# Fitting a helical minibinder to a lipocalin-like domain

A tyrosine stands out on one strand of this target, offering both an aromatic ring and a hydroxyl to a cluster of binder residues. The target is a lipocalin-like domain-containing protein from Christiangramia, and the binder is a 68-residue miniprotein with two helices joined by a loop.

Target sequence: MKTIKILVLAFVIISTYSCSDDGDSVTLSEEEKMLVSAWKLESFQYTGTTTGNFEGIDLSSSYEGIGQDVDAVLTFKDNRTFNFEGSYDVLLSVTGFDGMLIPVENASSSGDWYIEGGYLYTSDAFGQVDNQMVQNPEDSRMRIQENTENRLVLVIDQESEISENGVDYVVKLSGQYILTK

Starting binder: DDEEEAEALERFAKIMRKEFEKFQDELEKANSDNQGSLSISYFAYRISFLILGIAALDRLARRRRRRR

The two are predicted to dock like this:
Amino acid sequence: MKTIKILVLAFVIISTYSCSDDGDSVTLSEEEKMLVSAWKLESFQYTGTTTGNFEGIDLSSSYEGIGQDVDAVLTFKDNRTFNFEGSYDVLLSVTGFDGMLIPVENASSSGDWYIEGGYLYTSDAFGQVDNQMVQNPEDSRMRIQENTENRLVLVIDQESEISENGVDYVVKLSGQYILTK
Amino acid sequence: DDEEEAEALERFAKIMRKEFEKFQDELEKANSDNQGSLSISYFAYRISFLILGIAALDRLARRRRRRR
Repeated sequence: MKTIKILVLAFVIISTYSCSDDGDSVTLSEEEKMLVSAWKLESFQYTGTTTGNFEGIDLSSSYEGIGQDVDAVLTFKDNRTFNFEGSYDVLLSVTGFDGMLIPVENASSSGDWYIEGGYLYTSDAFGQVDNQMVQNPEDSRMRIQENTENRLVLVIDQESEISENGVDYVVKLSGQYILTK
Repeated sequence: DDEEEAEALERFAKIMRKEFEKFQDELEKANSDNQGSLSISYFAYRISFLILGIAALDRLARRRRRRR
């Protein structure tokens, strides 16, 4: 069976009806064109507050995570793919406990991206999402606070309700990535 | 009831110990063999869950002081 001949014919037909296939997947907005670059990750930080209930007992706690010795690059390509590679340490401070340094030496992530409504959406949230902790696309997006010729600031400000292991909990997560090119 | 609360907190702490061990294993894999990855966002969500276990341990420790 000559499947190649069928694909060529389908391609020709699609090309003549290109107006009906107006999902310009390779056409980038001006905001998206400005994002296409290799960006050095300069810094990141997160703060989180979790409130939960287990068997009628209310619990809450907070933390701050600050990136240290960050050596990572986030690359956005004009084919709507991204790649993140590098290393960093996280200085983790939990309320009531001494801080600890957690090294991450082989961070990598890749996926698809687009910008809509001032938000950056990625298919892999700059890395692996292991389970269904993030179930809503709006919970995985980042607000673009700055996107200039040499500076990118991405902000996370999310609230998620999760039920897992007999615990109902709410995560309020605030974070920031600062990148340069 | 104070005793029922303490027992529930201990049950919760056991659950969270297992989750902490899972996270330690994920981190060790990511750092040791280049086959795992740990995104900054995933890290943030895992920590956001694990700190409830820390809150439970802190509450249990405070209860032990008051009993003295």

All structures here are computed, and the effect of each mutation is inferred from a prediction rather than measured.

That tyrosine is the target's Tyr63, which meets the binder's second helix. The first helix lies across the target's Phe54 and Ile57, and the loop passes its Tyr88 and Asn106. Each step mutates the best design so far, called the reference, and is compared with it.

## The first helix

We begin with E26D, and the binder is predicted to bind much as before. Its Glu26 has no steady partner, and the shorter aspartate only grazes the target's Val129. Trimming a side chain this loosely engaged seems to matter little. The starting design remains the reference.

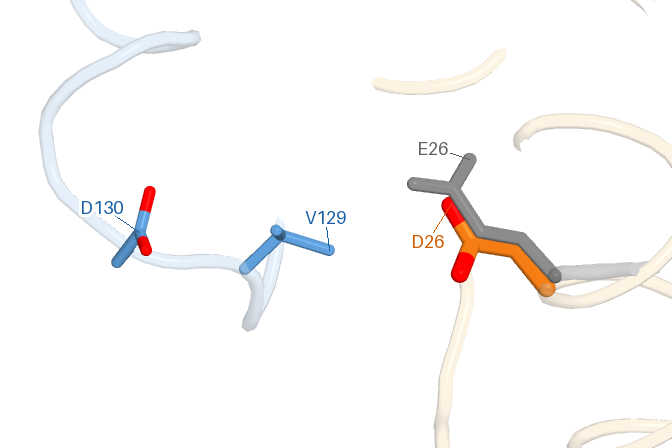
E26D beside the target's Val129 and Asp130, with the old side chain in gray, the new one in orange and target residues in blue. Only one of the repeated predictions is pictured each time, with dashes for its possible hydrogen bonds; the description keeps to bonds found in a majority of the models.

Variant A8Y behaves as a compromised binder in the prediction. The binder's Ala8 rests against the target's Ile57; tyrosine keeps that contact and reaches Glu55 too. Far away, however, the binder's Ile54 leaves the target's Val94. The large ring may be hard to accommodate without shifting the binder, and it is dropped.

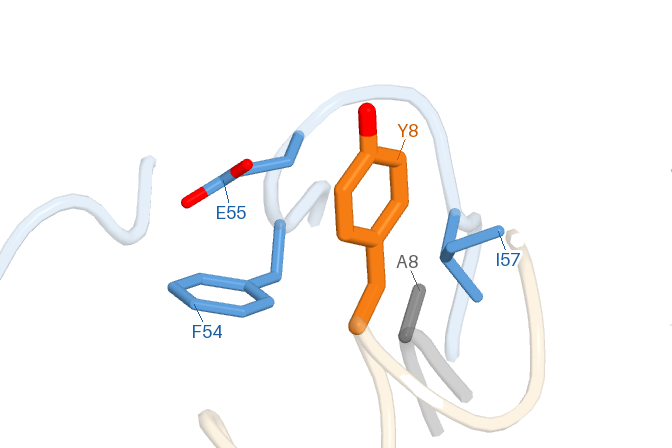
A8Y with the target's Phe54, Glu55 and Ile57.

For E19L, the model expects binding to fall. The binder's Glu19 sits near the like charge of the target's Glu164, but it also hydrogen-bonds to Asn165. Leucine removes the repulsion along with the bond, and the binder's Ala44, Ile47 and Ser48 lose hold of the target's Tyr63. The polar link is probably worth its electrostatic cost, and Glu19 stays.

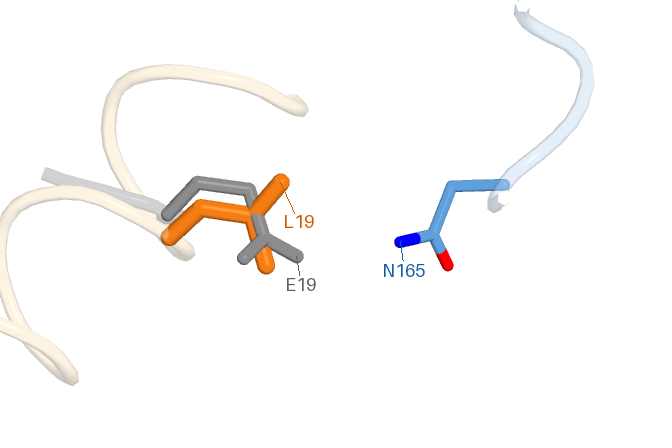
E19L next to the target's Asn165.

## The second helix and the loop before it

I51F leaves the binder weaker in the model. Its Ile51 nestles among the target's Thr50, Ser61, Ser62, Tyr63 and Val94, whereas phenylalanine retains only Tyr63 and Val94. Both side chains are hydrophobic, so shape is the likely problem: a flat ring cannot follow a surface the way a branched chain does. The reference is unchanged.

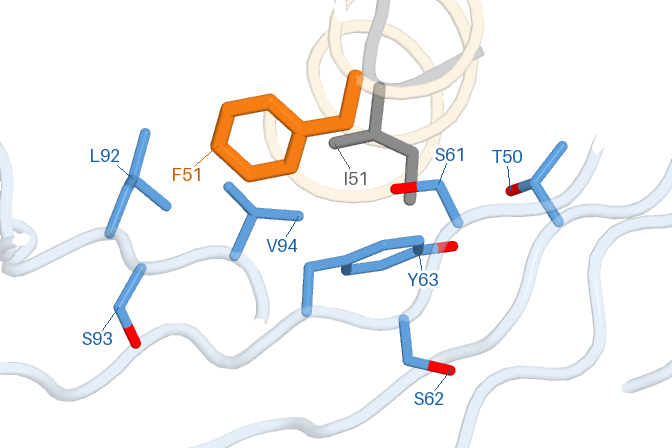
I51F among the target's Thr50, Ser61, Ser62, Tyr63 and Val94.

With L52Q, the binder is expected to bind far less avidly. Its Leu52 lies against the target's Thr50, Leu59 and Tyr169, and with glutamine the model cannot place the binder reliably. There are thus no new contacts to read, but burying an amide in this largely nonpolar patch would plausibly cost water's hydrogen bonds without replacing them. Leucine stays.

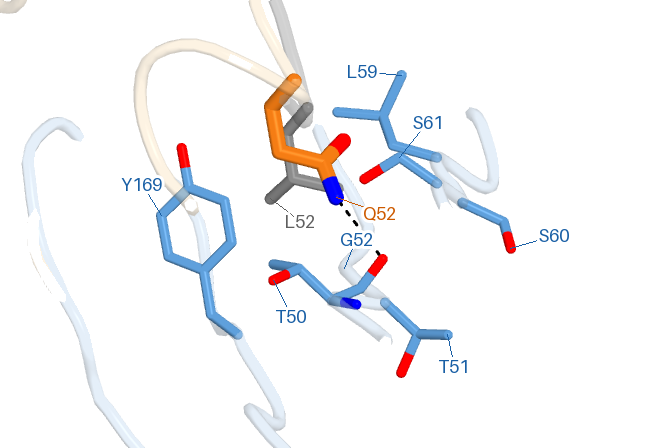
L52Q with the target's Thr50, Leu59 and Tyr169.

Variant S39V is predicted to be a severely compromised binder. Ser39, in the binder's loop, only brushes the target's Tyr88, Ala125 and Gln128. Valine settles against Tyr88 and adds a backbone hydrogen bond to it, which looks attractive locally. Yet the binder's Phe43 parts from the target's Val90, and its Ala44 and Ile47 part from Tyr63. A branched residue here may distort the entry into the second helix, and it is not kept.

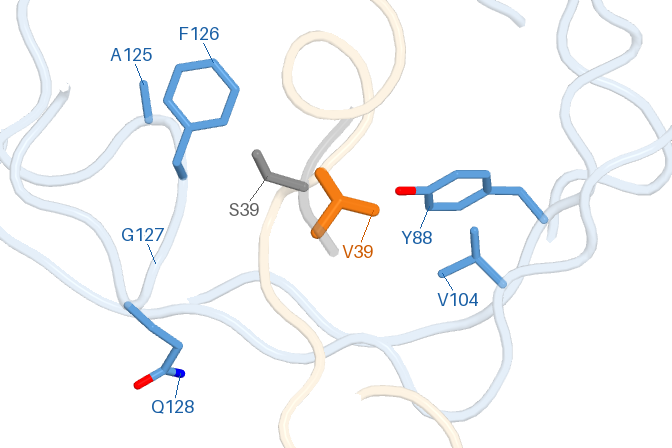
S39V near the target's Tyr88, Ala125 and Gln128.

For S41G, the model expects binding to rise. The binder's Ser41 hydrogen-bonds to the backbone of the target's Ala125; glycine instead makes a backbone-to-backbone bond with Phe126. Glycine usually costs a helix some stability, but here the absence of a side chain may let the main chains approach more closely. This design becomes the reference.

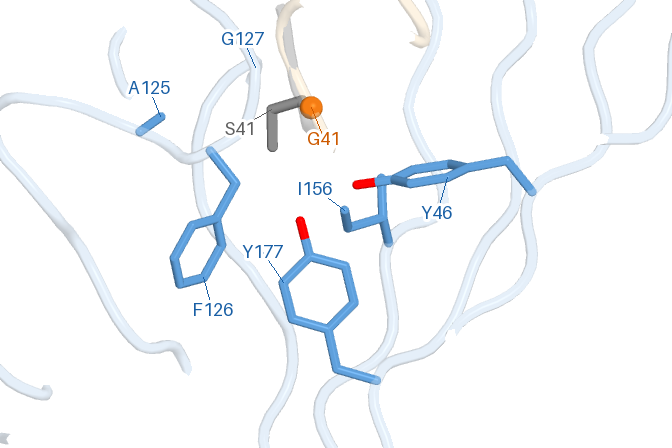
S41G beside the target's Ala125 and Phe126.

S32R leaves the binder with weaker predicted binding. Neither serine nor arginine at this loop position makes a lasting contact with the target, so the contacts do not explain the result. Ser32 is retained.

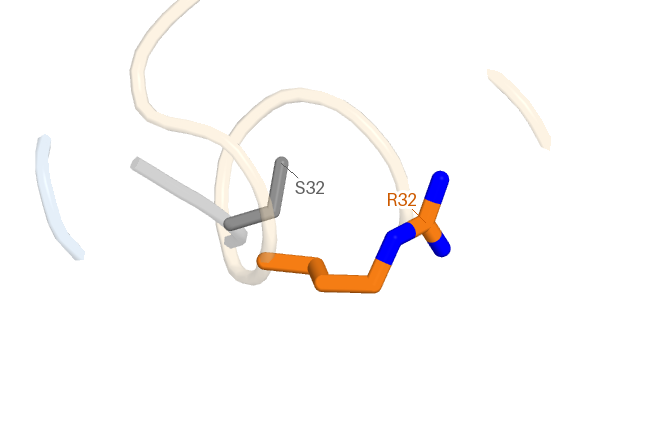
S32R, with no target residue close enough to be drawn.

With Y42W/I51S, the binder is predicted to hold the target less avidly. Its Tyr42 skims the target's Gln128, and tryptophan does little more, also skimming Ala125. Serine at binder position 51 keeps only the target's Tyr63 from isoleucine's neighbors, and the bond from the binder's Gly41 to the target's Phe126 disappears. Lost hydrophobic packing is a reasonable suspect, but the mutations are not separated. Neither is carried forward.

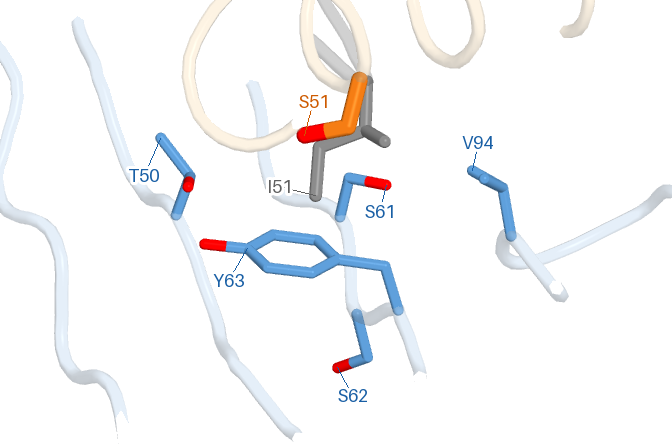
I51S among the target's Thr50, Ser61, Ser62, Tyr63 and Val94.

## The nonpolar faces of both helices

Variant A8V behaves as an improved binder in the model. Where alanine meets only the target's Ile57, valine spans Phe54, Glu55 and Ile57, although the binder's Leu9 and Arg11 give up packing against Ile57 and Phe54, respectively. Taken with A8Y, this suggests room for a modest nonpolar branch but not a large ring. Val8 joins Gly41 in the reference.

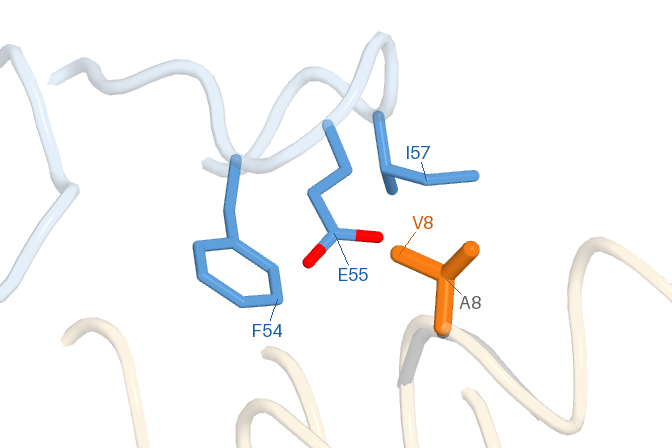
A8V with the target's Phe54, Glu55 and Ile57.

For I54F, binding is expected to fall. The binder's Ile54 and its replacement both lie against the target's Val94 and Phe97, and the binder's Ser39 even gains a hydrogen bond to the backbone of the target's Ala125. These contacts offer no explanation for the decline. Isoleucine stays.

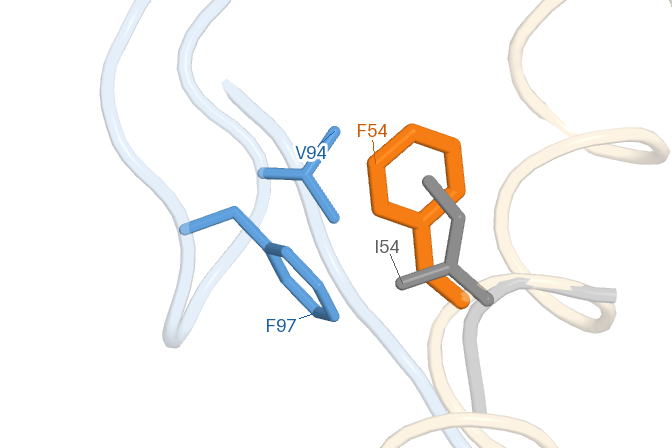
I54F against the target's Val94 and Phe97.

A44I/S48A leaves the binder stronger in the prediction. Like the alanine it replaces, the binder's Ile44 meets the target's Tyr46 and Leu173, but with more nonpolar surface to bury. Its Ala48 preserves serine's backbone bond to the target's Thr50 and contact with Val171. Both positions lose their hydrogen bonds to the target's Tyr63, so those bonds appear dispensable in this combination. Meanwhile the binder's Tyr45 gains packing against the target's Ser160 and Val171. Both mutations enter the reference, though this step alone cannot divide the credit.

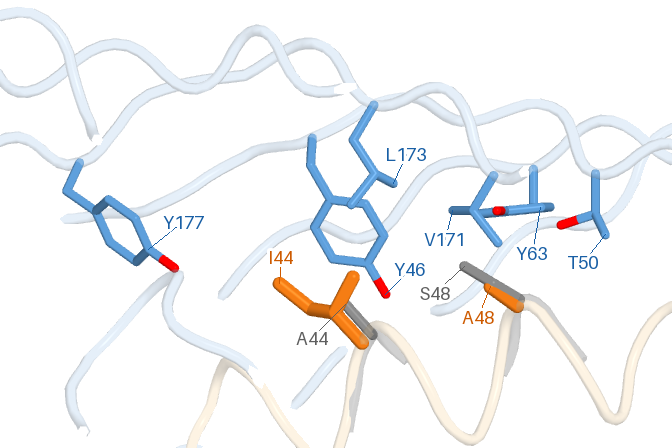
A44I/S48A among the target's Tyr46, Thr50, Tyr63, Val171 and Leu173.

With I44A, which restores alanine while keeping Ala48, the binder is expected to bind far less avidly. Ala44 still touches the target's Tyr46 but no longer reaches Leu173. The binder's Tyr45 also loses packing against the target's Ser160, and its Arg46 loses a salt bridge with the target's Glu164. This reversal isolates Ile44 as important when Ala48 is present, probably because its bulk seats the helix. It gives no evidence that S48A helps alone. The reference keeps both Ile44 and Ala48.

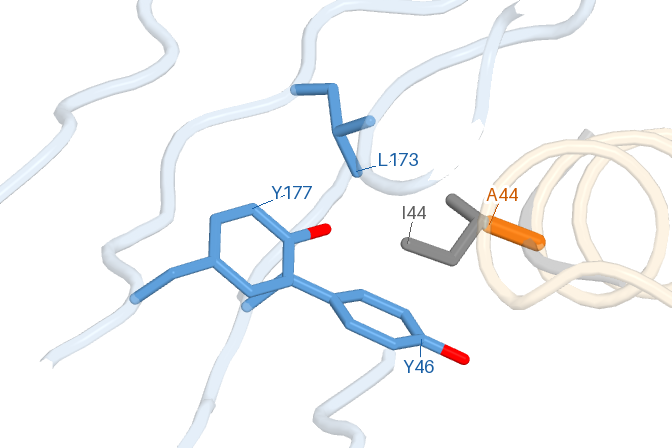
I44A with the target's Tyr46, Leu173 and Tyr177.

## The loop and the flanks of the helices

Variant S37G/I54F is modelled as a compromised binder. The binder's Ser37 leans on the target's Asn106, whereas glycine makes a backbone hydrogen bond to Ser108. At binder position 54, phenylalanine keeps the target's Phe97 and adds Met100. Elsewhere, the binder's Leu27 leaves the target's Ile102, and its Ala30 loses a backbone bond to Asn106. Since I54F was already unfavorable alone on an earlier reference, glycine cannot be singled out. The pair is dropped.

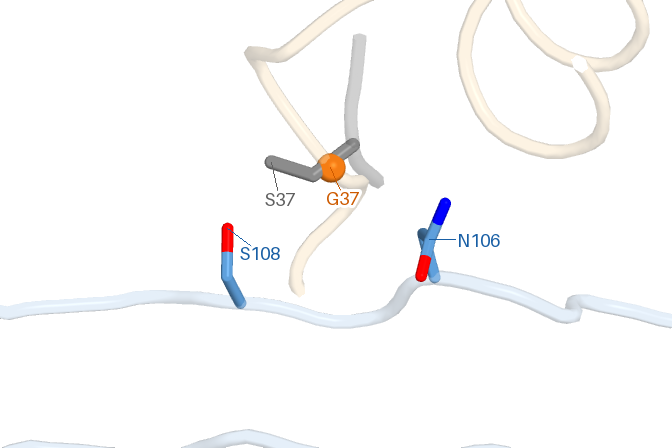
S37G near the target's Asn106 and Ser108.

For S37G/F49L, the model expects binding to drop. This time the binder's Gly37 only hovers near the target's Asn106, Ala107 and Ser108. The binder's Phe49 covers the target's Glu164, Val167 and Tyr169, while leucine meets Ile162 and Tyr169, and the binder's Tyr45 loses its hydrogen bond to the target's Gln158. A looser loop, the loss of the broad ring, or both could be responsible. The reference stands.

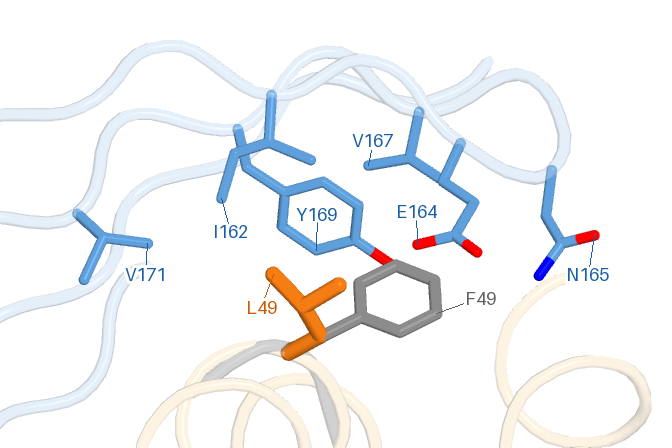
F49L with the target's Ile162, Glu164, Val167 and Tyr169.

D33K/A55P leaves predicted binding about the same. Binder position 33 has no settled partner with either charge. The binder's Ala55 lightly touches the target's Leu59, Ser60 and Ser61, and proline sits more firmly against Leu59 and Ser61, while the binder's Leu52 slips off the target's Tyr169. Proline tends to disrupt helices, so gains and costs may cancel. Neither mutation is adopted.

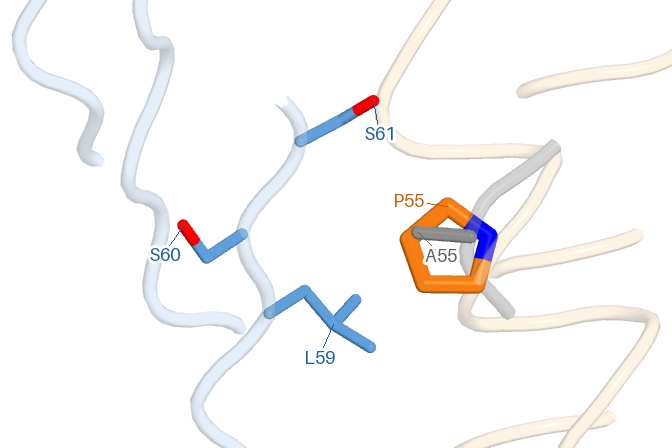
A55P beside the target's Leu59, Ser60 and Ser61.

With F12Y, the binder is predicted to bind less avidly. Both rings lie among the target's Phe54, Leu59 and Val167, but the binder's Leu9 comes away from the target's Ile57, and its Tyr45 loses packing against Ser160. The added hydroxyl likely finds no good partner in these nonpolar surroundings, and Phe12 stays.

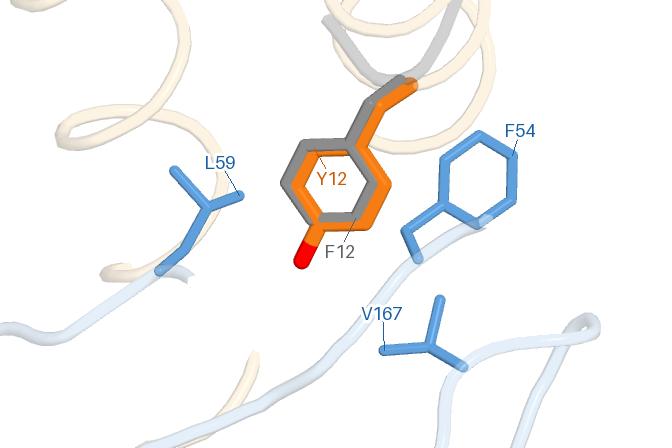
F12Y among the target's Phe54, Leu59 and Val167.

## What the target wants from a binder

The best design overall carries A8V/S41G/A44I/S48A. It is predicted to bind far better than the starting design, with a confidently modelled interface.

Final binder: DDEEEAEVLERFAKIMRKEFEKFQDELEKANSDNQGSLSIGYFIYRIAFLILGIAALDRLARRRRRRR

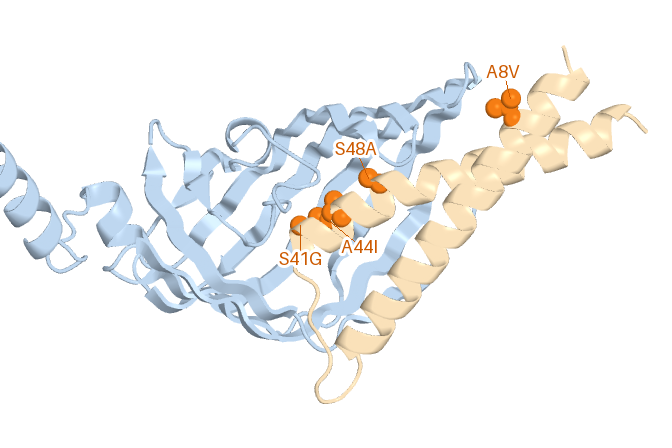
The whole final complex, with the target in pale blue, the binder in pale orange and the side chains that differ from the start as orange spheres.

On the binder's second helix, the predictions favor aliphatic side chains of well-matched shape: Ile44 against the target's Tyr46 and Leu173, Ile51 against its Tyr63 and Val94, Leu52 against its Leu59 and Tyr169, and Ile54 against its Phe97. Glycine is preferred to serine at binder position 41, and Ala48 is supported only alongside Ile44. The binder's Ile40, Phe43, Tyr45 and Ile47 also pack into the site, but are untested.

On the first helix, the predictions favor a compact Val8 and a nonpolar Phe12 around the target's Phe54, with Glu19 supplying a hydrogen bond to the target's Asn165.

They disfavor large rings at binder positions 8, 51 and 54, added polarity at 12 and 52, leucine at 19, valine at 39, arginine at 32, and alanine at both 44 and 48. An extra local contact is not enough to justify a mutation: check whether the rest of the binder stays seated.